# Shaping a minibinder against a DUF507 protein

A lone phenylalanine, set in a loop, is the only aromatic residue at this site on a DUF507 domain-containing protein from unclassified Nitrospirota. The helices beside it offer leucines, valines and isoleucines, along with charged side chains.

The target sequence is: MLSEDEIRSLSKEMRRVLSDVRGLEFLRPVEEIEEKISSVLSQNMQEEIKLNAECDKIMDQYAGQIERGDADPHKLFSMIKRKLAREKGVVL

The starting minibinder, 89 residues long, is: MSESTKEDLEEFVSLIKLPAAAIPEAAKRLRKLHQKNDSPRDGTWLFILLRLIIKEAAKKNGDEGKEAKELLRELKKILDERKKKKDDD

All structures and binding outcomes here are computed predictions, not measured results. Each variant is built on the best design so far, called the baseline, and compared with it. Residues belong to the binder unless marked as the target's.

## The target's loops and the binder's second helix

What follows from M1I and I16L, when M1 shares a backbone hydrogen bond with target K88 and I16 rests against target L24 and the phenylalanine, F26? The model finds binding about as likely as before, so the baseline stays. I1 only grazes target V90 and V91, while L16 keeps target F26 but loses target L24. Leucine seems an adequate hydrophobic substitute here.

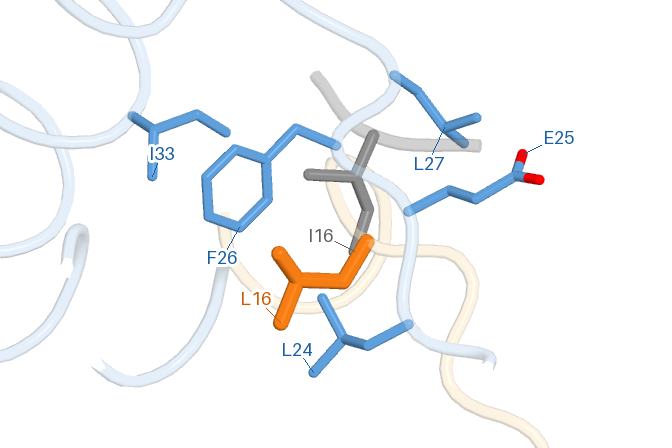
I16L near target L24, F26 and I33, with the old side chain in gray, the new one in orange and target residues in blue. The close-ups each come from a single predicted structure, whose polar contacts are dashed; the discussion ignores those that don't recur across predictions.

S4 only brushes target Q43, while R29 lies across target V17, D20 and V21. How do S4M and R29L fare together? This variant is far less likely to bind, by the model, and is dropped. It has no reliably predicted placement on the target, so contacts cannot explain the loss or assign it to either mutation.

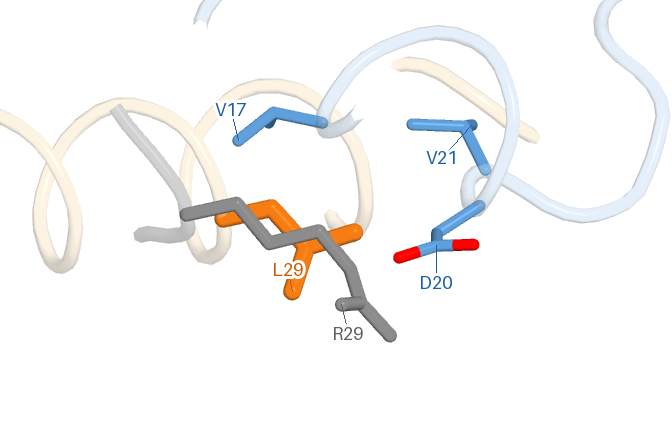
R29L with target V17, D20 and V21.

What if A22I and L46I put isoleucine where A22 meets target G23 and L46 meets target M14? Predicted binding becomes less likely, and neither mutation is kept. No dependable complex emerges. Isoleucine branches close to the backbone and might fit poorly in either helical position.

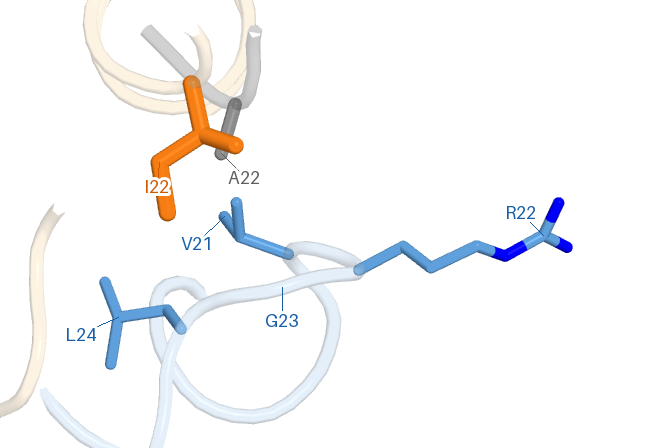
A22I beside target V21, R22, G23 and L24.

## Around the target's helix from K36 to E48

D8, in the first helix, forms a salt bridge with target K36 and a hydrogen bond with target S39; R51 has no lasting partner on the target. What do D8L and R51Q do? They make the design more likely to bind, by the model, and both enter the baseline. L8 lies against target S39, V40 and Q43, while Q51 stays out of contact. Covering the nonpolar valine plausibly outweighs the lost polar bonds, although R51Q could contribute indirectly.

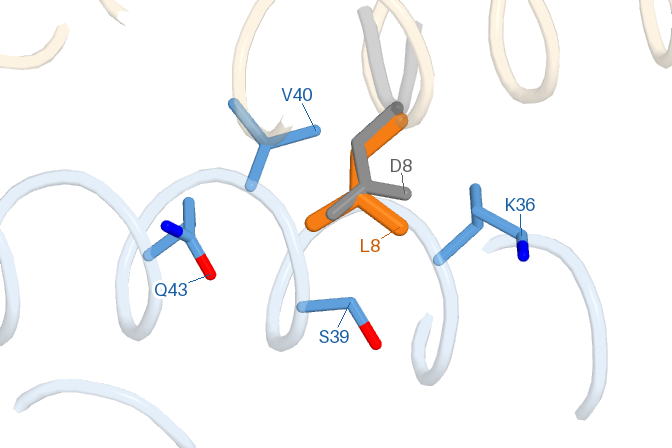
D8L with target K36, S39, V40 and Q43.

In the third helix, R41 touches target M1 and L2 and pairs with target E48, while W45 reaches target L2, L10, L41, N44 and M45. What comes of R41Y with W45N? The computed chance of binding hardly moves, and the baseline stands. Y41 has no persistent contact, N45 just skims target N44, and K17 gains contact with target E25. These contacts do not explain why losing so much packing costs so little.

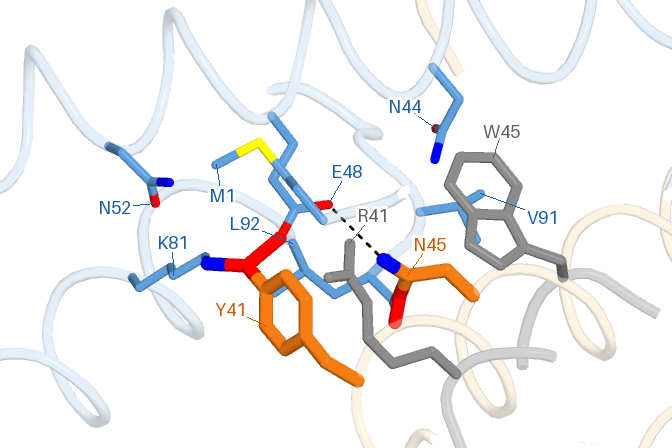
W45N and R41Y with target residues including M1, N44, E48 and V91.

E11 makes a salt bridge with target K36, and A26 sits against target V21. How does the design respond to E11I and A26W? The model rates it much less likely to bind, and it is set aside. With no trustworthy structure, the cause is open: the salt bridge may matter, tryptophan may be too large for the space, or both.

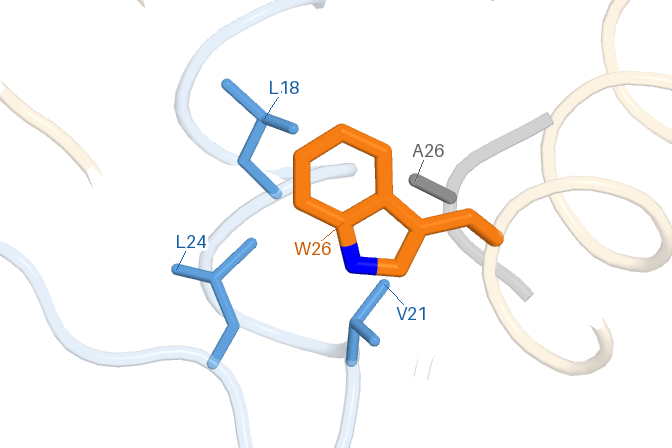
A26W with target L18, V21 and L24.

What happens with S2G and K83E, given that S2 hydrogen-bonds to target E47 and K83 has no regular contact? Binding is about equally likely in the model, so neither is adopted. G2 lets go of the target and M1 loses its backbone bond to target K88, while E83 forms a salt bridge with target R82. The gains and losses may cancel, or may all be minor.

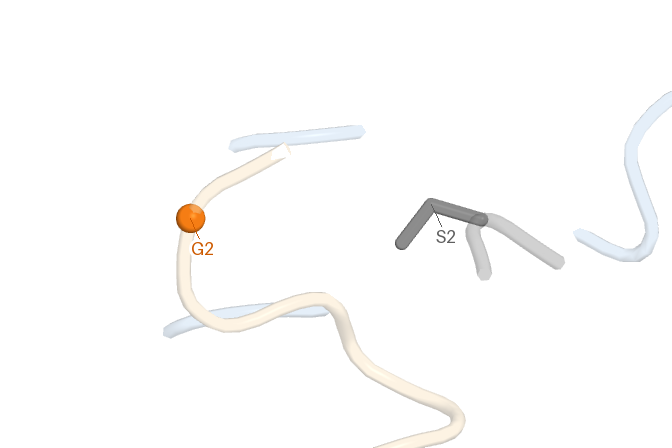
S2G, with the old binder laid onto the new pose and no target residue near enough to be drawn.

F12 lies against target K36 and I37. L15 touches target R28, I33 and K36, and its backbone bonds to that of target L27. Where do F12D and L15Y lead? The variant is less likely to bind, by the model, and is discarded. Y15 keeps the leucine's contacts and adds target E32, but D12 holds nothing steadily, and S2 and L8 also lose contacts. Replacing a ring with a charge beside an isoleucine is the likelier cause, though it is not tested alone.

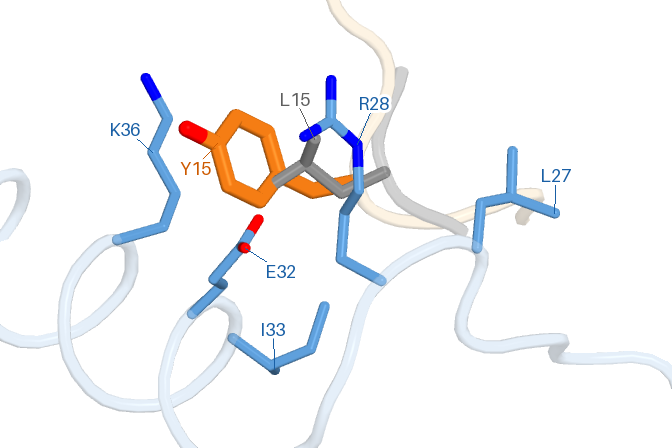
L15Y with target L27, R28, E32, I33 and K36.

What is the effect of S2A and L49M, where S2 bonds to target E47 and L49 touches target M14? The predicted likelihood of binding is essentially unchanged, and so is the baseline. A2 loses the glutamate, while M49 still meets target M14. The serine's hydrogen bond again looks dispensable, and methionine appears to do the leucine's job.

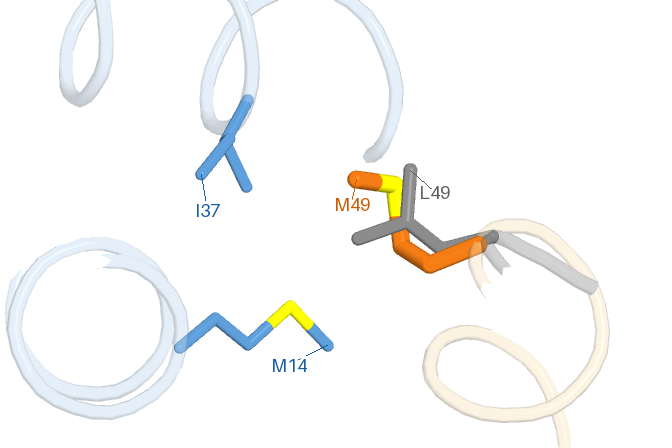
L49M with target M14 and I37.

## The target's first helix and the loop beyond it

K17 pairs its backbone with that of target E25 and touches target L27; L33 covers target E13, M14 and V17. How do K17R and L33V compare? By the model, the variant is about as likely to bind as the baseline, which is retained. R17 keeps the backbone bond and adds a salt bridge to target E25, while the shorter V33 loses target M14. Further salt bridges appear to target D20 and E13, but such pairs may earn little where water competes for them.

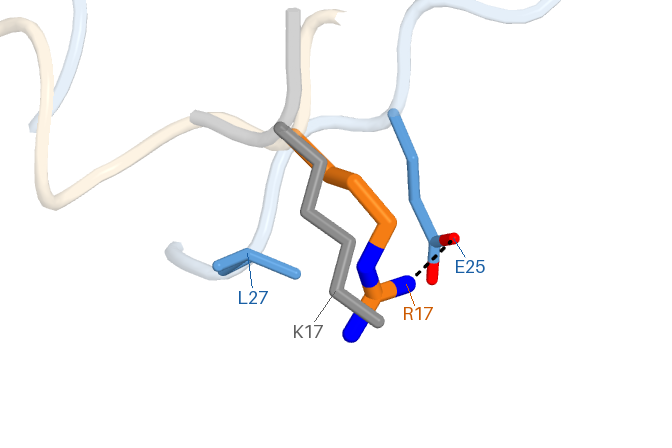
K17R with target E25 and L27.

P19 rests on target G23, and L30 on target M14, V17 and L18. What do P19F and L30V bring? The modelled chance of binding falls sharply, and both are rejected. No convincing bound arrangement is found. Losing proline could loosen the binder's loop, and valine could leave a gap against the target helix, but neither idea can be checked against contacts.

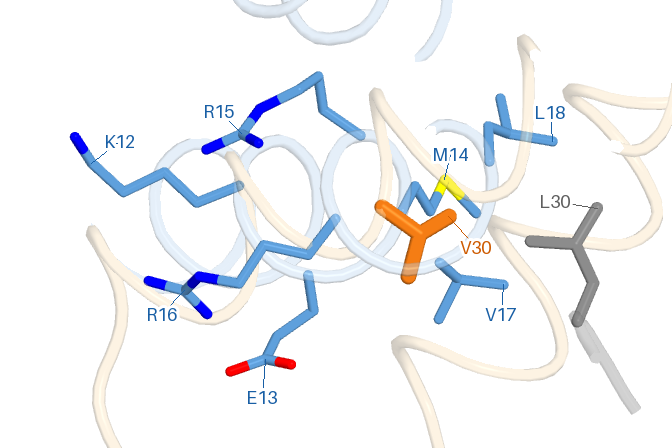
L30V, with the variant laid onto the earlier design's pose, beside target residues including M14, V17 and L18.

What about A26L with L33Q, when A26 touches target V21 and L33 spans target E13, M14 and V17? The model judges binding more likely, and this variant becomes the baseline. L26 stays on target V21, and Q33 hydrogen-bonds to target E13. Elsewhere, F12 reaches target L18 and R29 pairs with target D20. Leucine may cover the valine more fully while glutamine suits the acidic neighbor, but their shares cannot be separated.

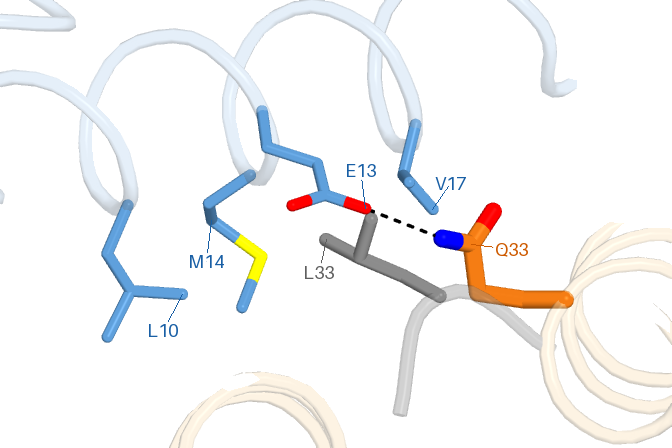
L33Q with target L10, E13, M14 and V17.

## Across the target's helices and loops

T5 hydrogen-bonds to target E47, and R41 now bonds to the backbone of target M1. What results from T5S and R41Y? This pair leaves the design less likely to bind, by the model, and is not carried forward. S5 keeps its bond, while Y41 settles against target E6 and L10, and W45 loses target V91. Since R41Y also appears in an earlier neutral variant, the cost may come from threonine's missing methyl group or from the tyrosine's different surroundings.

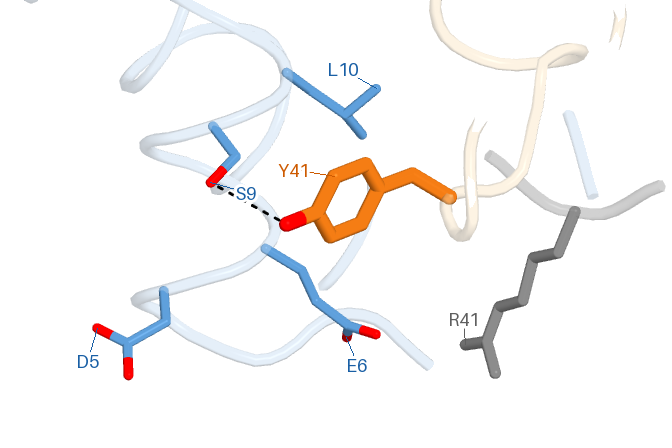
R41Y with target D5, E6, S9 and L10, the old binder laid onto the new pose.

K17 holds target E25 backbone to backbone, and L26 covers target V21. How does a variant with K17V and L26K do? Binding is far less likely in the prediction, so the baseline remains. The model cannot place this binder with any certainty. A charge facing the target's valine is a plausible problem, although the binder's new V17 could also disturb its own loop.

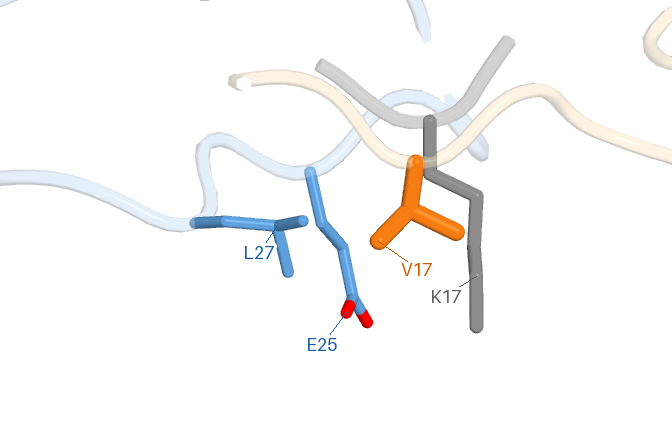
K17V with target E25 and L27.

What do F12Y and I16K change, with F12 against target L18, K36 and I37, and I16 against target L24 and F26? The computed likelihood of binding drops steeply, and the variant is abandoned. The binder shifts: K16 has no stable contact, and Y12 takes up the role held by L15, bonding to the backbone of target L27 and touching target R28, E32, I33 and K36. This hydrophobic patch probably accommodates the new charge, the new hydroxyl or both poorly.

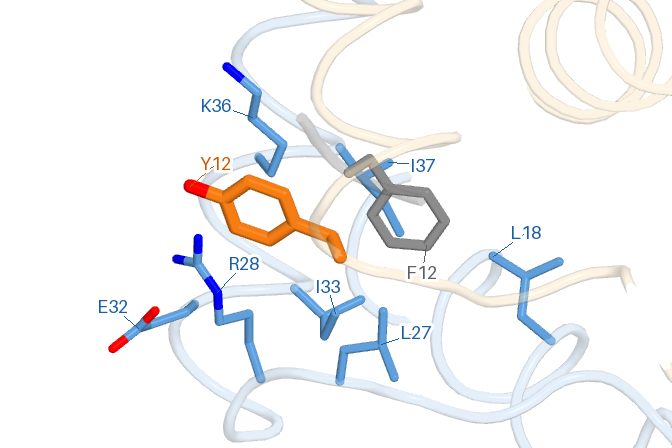
F12Y with target residues including L18, L27, I33, K36 and I37.

T5 bonds to target E47, while R29 lies over target V17 and V21 and forms a salt bridge with target D20. What is the outcome of T5V with R29L? The design is more likely to bind, by the model, and both mutations join the baseline. V5 nestles against target Q43 and N44, L29 keeps both target valines, and R41 regains its salt bridge with target E48, though Q33 loses its hydrogen bond. Nonpolar packing seems to repay the polar bonds given up. R29L is therefore not harmful in every setting, and its earlier failure may reflect S4M or the different neighbors at positions 26 and 33.

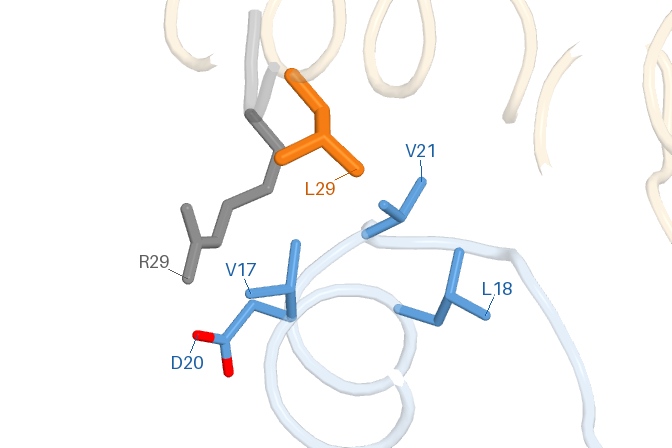
R29L with target V17, L18, D20 and V21.

W45 now contacts target M14, V40, L41, N44 and V91, whereas K69 makes no sustained contact. What happens with W45N and K69R? The model makes this variant far less likely to bind, and it is not kept. N45 retains only target L41, and R69 remains out of contact. Loss of the broad indole ring is the probable cause. W45N is tolerated alongside R41Y in an earlier baseline, however, so its cost seems to depend on context.

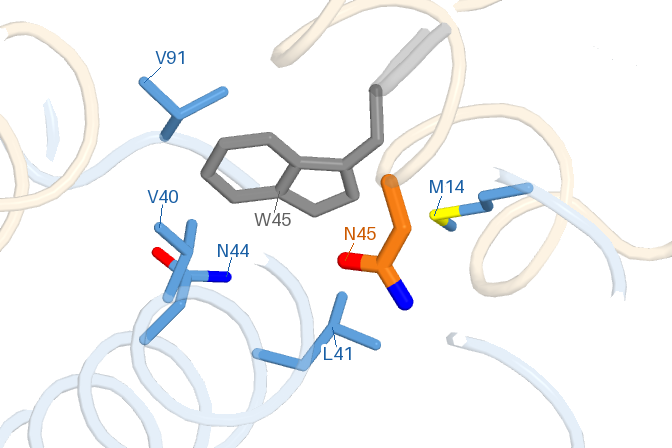
W45N with target M14, V40, L41, N44 and V91.

## The whole interface

The best design carries T5V, D8L, A26L, R29L, L33Q and R51Q, and by the model it is far more likely to bind than the starting design.

Its sequence is: MSESVKELLEEFVSLIKLPAAAIPELAKLLRKQHQKNDSPRDGTWLFILLQLIIKEAAKKNGDEGKEAKELLRELKKILDERKKKKDDD

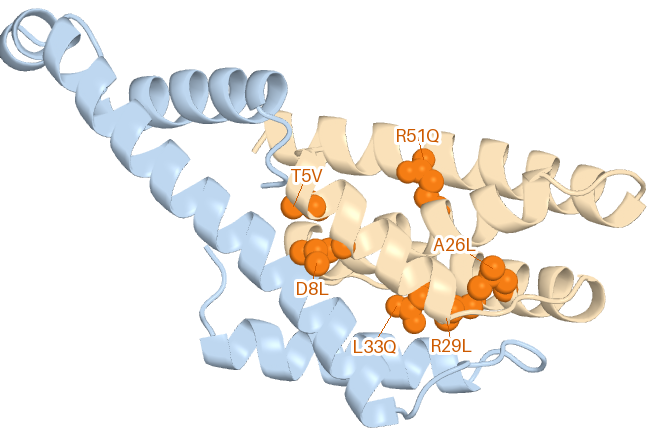
The final complex, with the target in pale blue, the binder in pale orange and side chains that differ from the start as orange spheres.

The predictions favor a binder that covers this target's nonpolar surface with well-fitted hydrophobic side chains, though every mutation is tested in a pair and preferences at single positions are inferred. In the first helix, valine at 5 and leucine at 8 cover the stretch around target V40, Q43 and N44, and phenylalanine at 12 meets target I37. Along the target's loop, the binder's L15 and K17 supply backbone hydrogen bonds, while isoleucine or leucine at 16 meets target F26.

In the second helix, the predictions favor leucines at 26 and 29 over target V21 and V17, and accept a polar glutamine at 33. In the third, they favor keeping tryptophan at 45 to span target M14, L41 and V91, leucine or methionine at 49, and arginine at 41 near target E48.

They argue against charges at 12, 16 or 26, a very large ring at 26, and shrinking W45 in the final interface. Bulkier residues facing target G23, and side chains branched near the backbone at 30 or 46, are also suspect. Variants that mainly add salt bridges bring no clear predicted gain, whereas every improvement includes a new aliphatic side chain against the target.